How can a small helical protein hold on to a surface that is largely polar? This site on an OmpA-like domain-containing protein from Burkholderiaceae spans loops and a helical face, where a phenylalanine, a histidine and leucines lie among charged side chains and exposed backbone. A binder that covers these groups displaces their water and has to offer suitable partners in return.

Target sequence: MLMLLAGCQNTPPKHGLTAAQITALKQAGFHETDEGWEFGINDKVLFETDKFELQPAAQDVITRVASTLLKVGISTVRVYGYTDSTGSDAHNELLSEQRAKAVADELVVAGMARNGLTPIGAGKSHPVADNGTAEGRAQNRRVAIVISTH

Starting minibinder, 67 residues: SSAAKAALKRAFKKALQDLFSEQRRLDDEGGLSNEAADELFDAMLAELKKQFGEDTYEKYAKGDDDD

Predicted structure:
Amino acid sequence: MLMLLAGCQNTPPKHGLTAAQITALKQAGFHETDEGWEFGINDKVLFETDKFELQPAAQDVITRVASTLLKVGISTVRVYGYTDSTGSDAHNELLSEQRAKAVADELVVAGMARNGLTPIGAGKSHPVADNGTAEGRAQNRRVAIVISTH
Amino acid sequence: SSAAKAALKRAFKKALQDLFSEQRRLDDEGGLSNEAADELFDAMLAELKKQFGEDTYEKYAKGDDDD
Repeated sequence: MLMLLAGCQNTPPKHGLTAAQITALKQAGFHETDEGWEFGINDKVLFETDKFELQPAAQDVITRVASTLLKVGISTVRVYGYTDSTGSDAHNELLSEQRAKAVADELVVAGMARNGLTPIGAGKSHPVADNGTAEGRAQNRRVAIVISTH
Repeated sequence: SSAAKAALKRAFKKALQDLFSEQRRLDDEGGLSNEAADELFDAMLAELKKQFGEDTYEKYAKGDDDD
């Protein structure tokens, strides 16, 4: 049997994470991006339309993410709020910032230290889907928890 | 006092929440260009800042929310 080496090699961590940390992040649902490792949560799980108060259902997913990060000793993350491309840019940037802050606050409630958390309102930047469709806009309305290794 | 700070924070956050909802509604009903929607938002935000004061806005909308 030909051994596949890509996933099993001790490749130096691209982002300063150990292999054990990377394994735990992948198992928790983080994926690698150009900026580091990212966990994305659609806004419909977290918030009502144009609101930035977390829904009760959001607490479970945020607590699980915080528990994973604490277990593997990751204390520094960025929390990006994103919108779709509709409406006022200024509205979208401020709303996404309030949403990022709400998620960061819940990470603190779950045990993370506030000084390791950076909430960022990114507005309509970095779409992950087609803003021309309702389905794509729904995917772009999200919060991302990002481990930056740079 | 701690109770007064908490009440102010809640009132400000509710007003900010209502501002987002109202701006979206007016934008949708008015068919505004993005430029006009930005001008409307800026005007509504300026009125919120006038109502609560710049220090409250900077603390609870833009600053670290340590309270």

Every complex described here is a computed model, and every outcome is a prediction drawn from such models, not a measurement. Each round alters the parent, meaning the best design so far.

## Round 1: Lys13 and Ala37

K13Y+A37L is predicted to weaken binding greatly. In the parent, Lys13 on helix 1 rests against target Phe52 and hydrogen-bonds to Gln98, while Ala37 on helix 2 meets target Ser88. The variant cannot be placed reliably on the target. A lost hydrogen bond or added bulk could be responsible, but neither change can be blamed alone.

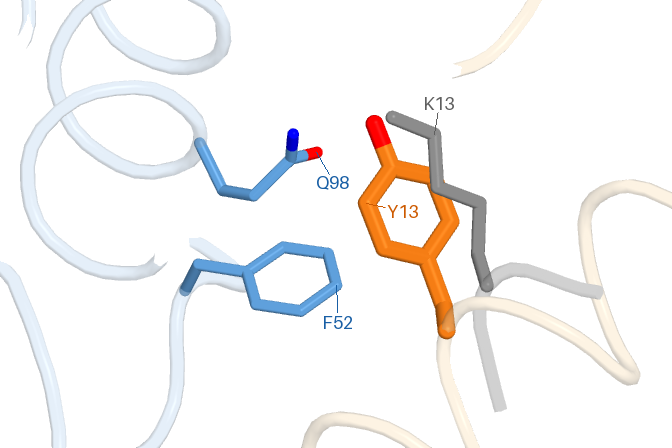
K13Y is overlaid on the parent's pose, with the old side chain gray, the new one orange, and target Phe52 and Gln98 blue. Only one of the repeated predictions is pictured each time, with dashes for its possible hydrogen bonds; only those that persist from model to model count as bonds in the text.

## Round 2: Arg24

R24Y also brings a large predicted weakening. Arg24 on binder helix 1 lies against target Asp50 and forms a salt bridge with it, whereas the tyrosine variant has no dependable binding mode. Tyrosine can donate a hydrogen bond but carries no positive charge, which suggests that charge pairing matters at this acidic loop.

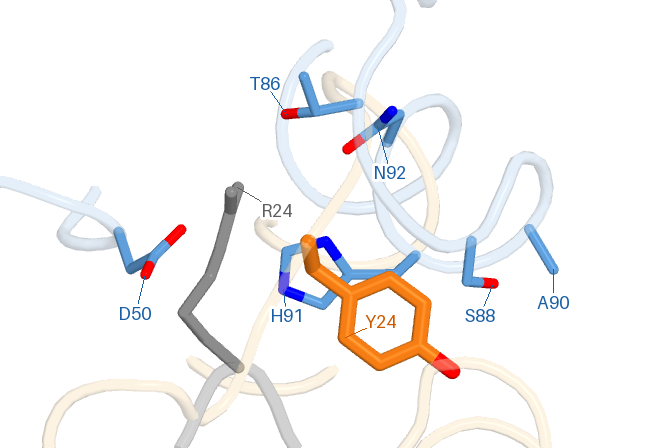
R24Y is superimposed on the parent's pose near target Asp50, Ser88 and His91.

## Round 3: Ala37

With A37E, binding is predicted to weaken. The binder's alanine sits against target Ser88, but glutamate only grazes Gly87 and Ser88. Binder Phe20 also loses contact with target Gln98, and binder Asp38 loses its hydrogen bond to the Ala90 backbone. A long, charged side chain seems to fit poorly here and disturb the wider interface, so alanine stays.

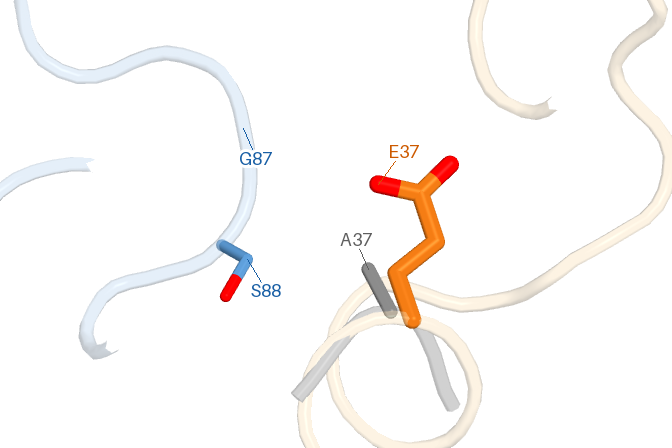
A37E is shown beside target Gly87 and Ser88.

## Round 4: Leu16

L16F is expected to weaken binding sharply. Leu16 on binder helix 1 nestles against target Phe52 and Gln98; with phenylalanine, the arrangement of the complex becomes uncertain. Both side chains are hydrophobic, so shape is the likelier problem: a broad, rigid ring may not fit the space that a branched leucine fills.

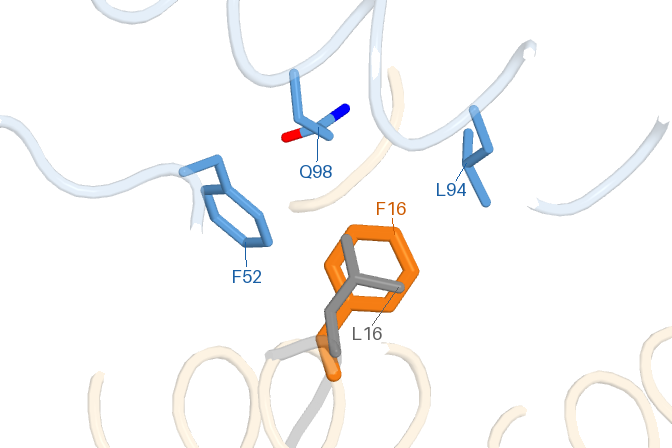
L16F appears with target Phe52, Leu94 and Gln98.

## Round 5: Phe20

For F20Q, the prediction is much weaker binding. From helix 1, the parent's Phe20 touches target Phe52, His91, Leu94, Leu95 and Gln98, bridging the loop and the helical face. The glutamine variant yields no trustworthy complex. Its polar amide is probably a poor substitute for a ring that shields the most hydrophobic part of the site from water.

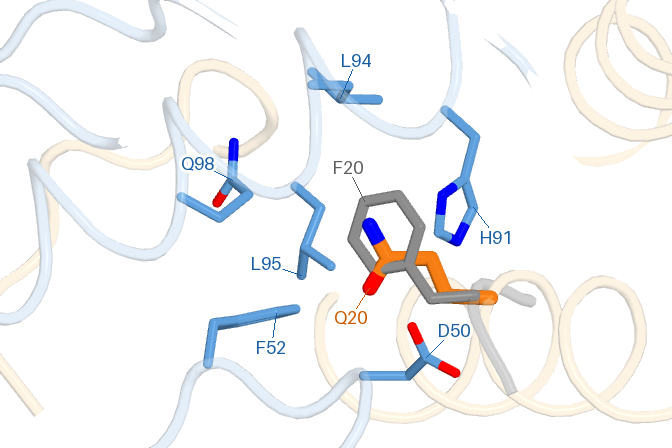
F20Q is laid over the parent's pose among target Phe52, His91, Leu94, Leu95 and Gln98.

## Round 6: Gln17

Q17R substantially weakens predicted binding. Gln17 on binder helix 1 hydrogen-bonds to the backbone of target Asp50 and Phe52 while lying along Lys51 and Phe52. The arginine variant has no reliable placement. Although acidic residues are nearby, backbone hydrogen bonds demand precise geometry, and arginine, which is longer and only donates, probably cannot reproduce the amide's fit.

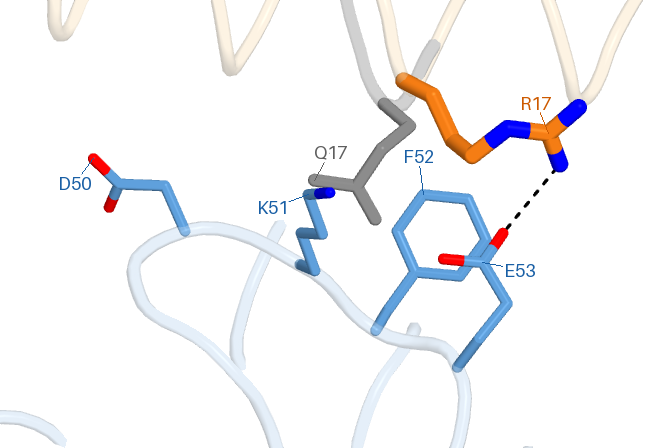
Q17R is shown with target Asp50, Lys51, Phe52 and Glu53.

## Round 7: Phe41

F41L is predicted to weaken binding. Phe41 on binder helix 2 covers target Ala90, His91 and Leu94, but leucine no longer reaches Leu94. Elsewhere, binder Gln17 trades a backbone hydrogen bond from target Asp50 to Glu53, and binder Phe20 and Asp38 lose some packing. New hydrogen bonds join binder Gln23 to target His91 and the binder's Tyr60 backbone to target Gln98, yet they apparently do not compensate. Phenylalanine is retained.

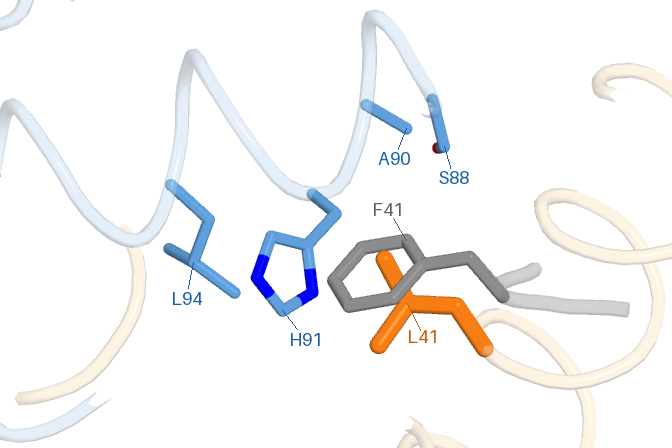
F41L is drawn with target Ser88, Ala90, His91 and Leu94.

## Round 8: Asp38 and Leu45

Together, D38Y+L45V severely weaken modelled binding. On the parent's helix 2, Asp38 hydrogen-bonds to target Ser88 and the backbone of Asp89 and Ala90, while Leu45 touches target Leu94. The variant's contacts are too uncertain to read. Aspartate suits the free backbone NH groups at the start of a helix, and valine has less reach than leucine, so either change could be costly.

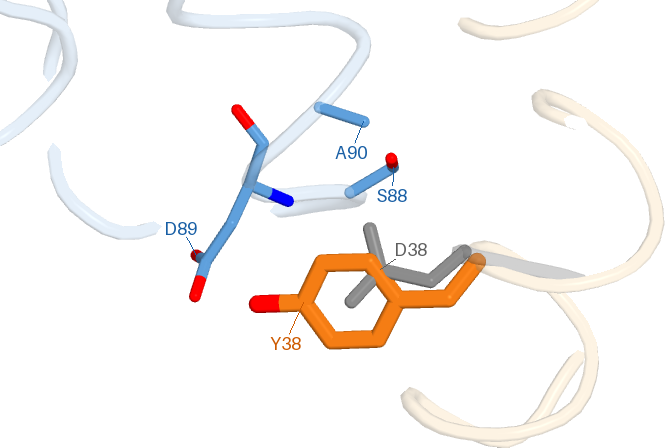
D38Y is overlaid on the parent's pose beside target Ser88, Asp89 and Ala90.

## Round 9: Tyr57

Y57M is expected to weaken binding. Tyr57 on binder helix 3 only brushes target Leu94, yet the methionine variant cannot be positioned with confidence. The contacts do not explain this result, although the ring might support the binder's own fold. The starting design remains the parent.

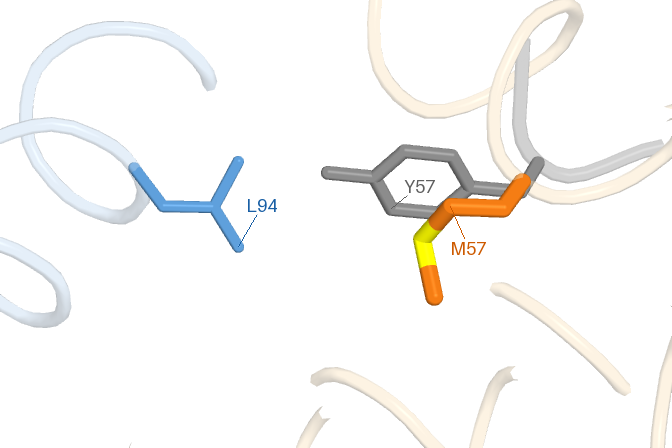
Y57M is shown near target Leu94.

## Round 10: Gln23

Q23F is predicted to strengthen binding. Glutamine at this helix 1 position leans on target His91; phenylalanine keeps that contact and extends to Ser88. Its flat face plausibly covers the histidine and adjoining loop better, with no amide to strip of water. A close approach of like charges, binder Asp65 and target Asp105, also disappears. Phe23 is carried forward in the new parent.

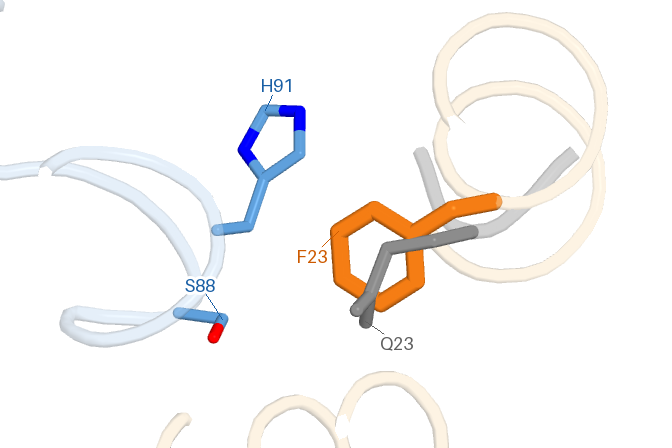
Q23F appears alongside target Ser88 and His91.

## Round 11: Gln17

Q17A weakens predicted binding relative to that parent. Alanine still touches target Phe52 but gives up the Lys51 contact and the hydrogen bonds to the loop backbone. Binder Asp65 also returns to the vicinity of target Asp105. Since both a longer and a shorter replacement fare worse, glutamine's particular reach and amide chemistry appear to matter, and it stays.

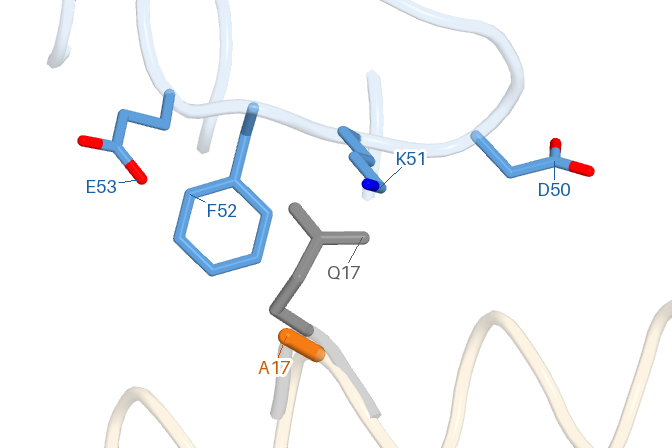
Q17A is drawn beside target Asp50, Lys51, Phe52 and Glu53.

## Round 12: Gly63

G63E leaves predicted binding essentially unchanged. In the loop after helix 3, the parent's glycine now makes only marginal contact with target Lys101, while glutamate hydrogen-bonds to it through its own backbone. The binder's backbone also gains a bond from Asp65 to target Arg114 and loses one from Ala61 to Lys101. These exchanges seem to balance, and the change is not kept.

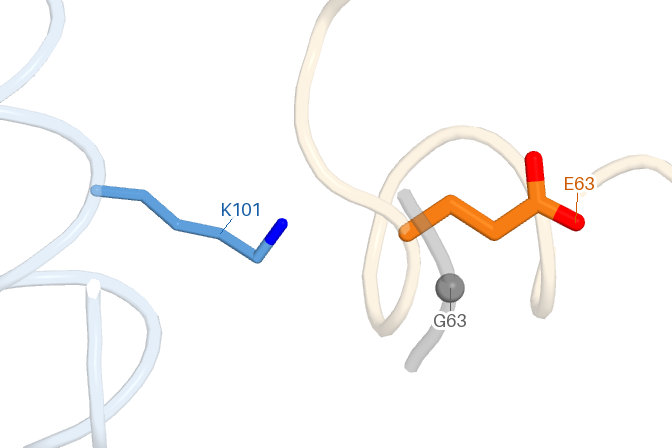
G63E is shown with target Lys101.

## Round 13: Asn34 and Lys62

N34D+K62R is expected to strengthen binding. On binder helix 3, Arg62 preserves lysine's salt bridge to target Glu97, adds packing against Leu94, and hydrogen-bonds through its backbone to Lys101. On helix 2, Asn34 skims target Ser85 and Gly87, and Asp34 skims only Gly87. Arginine's broad charged tip can combine ion pairing with packing, but the gain cannot be assigned to either change alone. Both enter the parent.

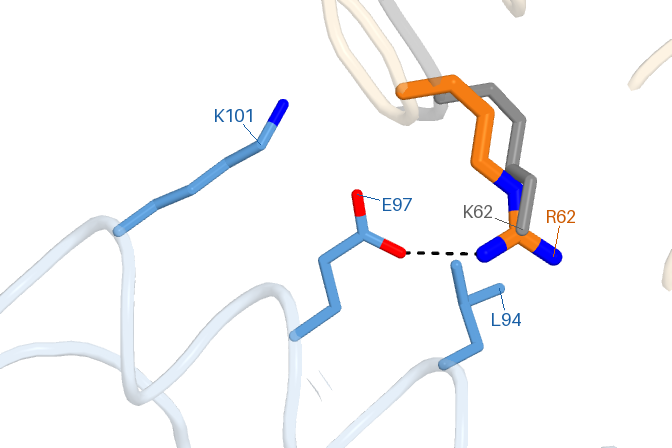
K62R is pictured with target Leu94, Glu97 and Lys101.

## Round 14: Asp42

With D42L, modelled binding strengthens. Asp42 on binder helix 2 scarcely reaches target Ala90, whereas leucine settles against it. An alanine methyl group offers nothing to a carboxylate, so a nonpolar neighbour is probably the better match. Binder Asp34 also gains a hydrogen bond to the backbone of target Gly87. Leu42 is carried forward.

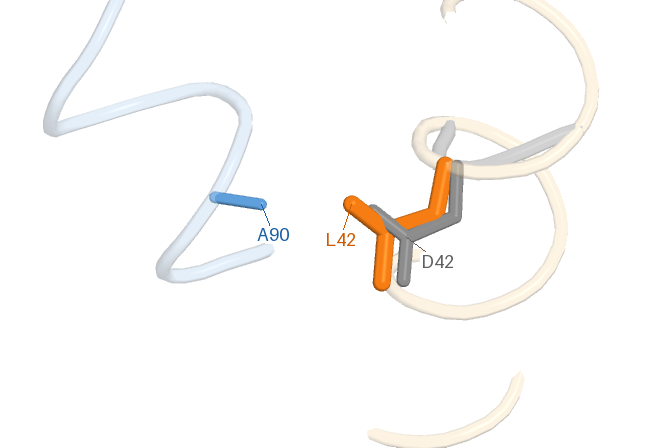
D42L is shown next to target Ala90.

## Round 15: Phe23

F23D is predicted to weaken binding drastically. The parent's ring lies against target Ser88 and His91, and the aspartate variant finds no convincing placement. The preference here runs from phenylalanine through glutamine to aspartate, consistent with a position that rewards broad coverage and penalizes a short, strongly hydrated side chain. Phe23 stays.

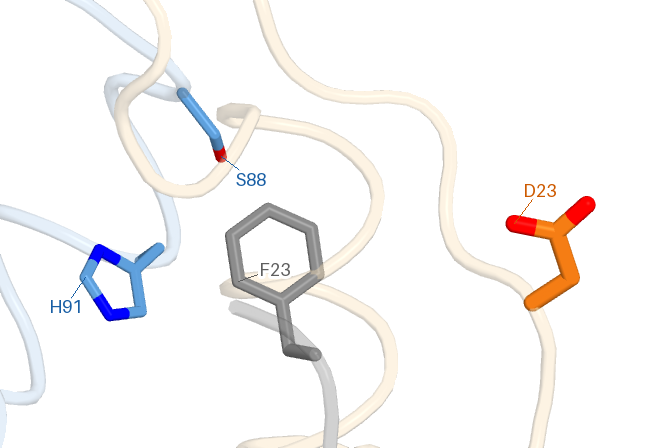
F23D is superimposed on the parent's pose with target Ser88 and His91.

## Round 16: Arg24

R24Y, now made in the improved parent, again greatly weakens predicted binding. Here binder Arg24 contacts target Thr49 as well as forming its salt bridge with Asp50, and tyrosine once more leaves the complex uncertain. The gains elsewhere apparently cannot replace what arginine supplies at this loop, so the parent stands.

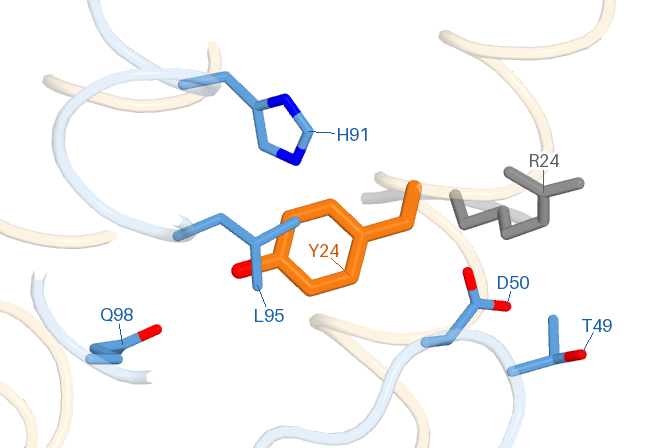
R24Y is shown with target Thr49, Asp50, His91, Leu95 and Gln98.

## What the target favors

The best design carries Q23F+N34D+D42L+K62R. Its interface is modelled with confidence, and it is predicted to bind much more strongly than the starting design.

Final sequence: SSAAKAALKRAFKKALQDLFSEFRRLDDEGGLSDEAADELFLAMLAELKKQFGEDTYEKYARGDDDD

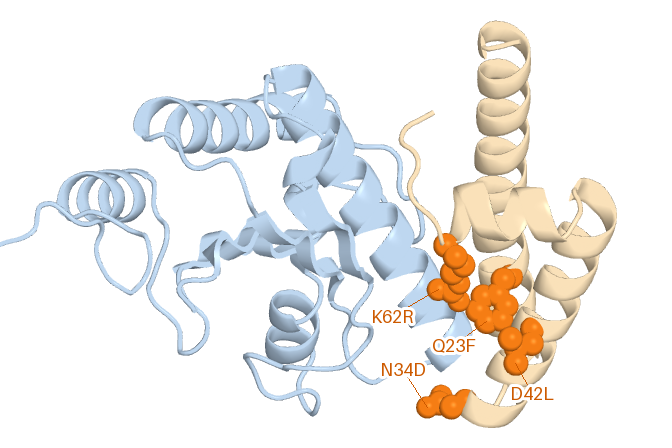
The whole final complex shows the target in pale blue and the binder in pale orange, with side chains that differ from the start as orange spheres.

The predictions favor a closely fitted hydrophobic centre. Binder Leu16 and Phe20 cover the region around target Phe52 and Gln98, while Phe20, Phe41 and Leu45 meet target Leu94. That centre benefits from an aromatic ring at binder position 23, against target Ser88 and His91, and an aliphatic side chain at 42, against Ala90.

Around it, the models favor precisely matched polar groups: an amide at binder position 17 for the backbone of target Asp50 and Phe52, arginine at 24 for Asp50, and a positive charge at 62 for Glu97. Binder Lys13, Asp34 and Asp38 supply further hydrogen bonds, although these positions, like 45 and 62, are changed only in pairs, so their individual worth is uncertain.

The changes to avoid, by these predictions, are polar replacements for the rings at binder positions 20 and 23, a ring at 16, leucine at 41, glutamate at 37, and the loss of Gln17, Arg24 or Tyr57. The favored binder keeps its fitted centre and polar anchors while adding packing where contact with the target is thin.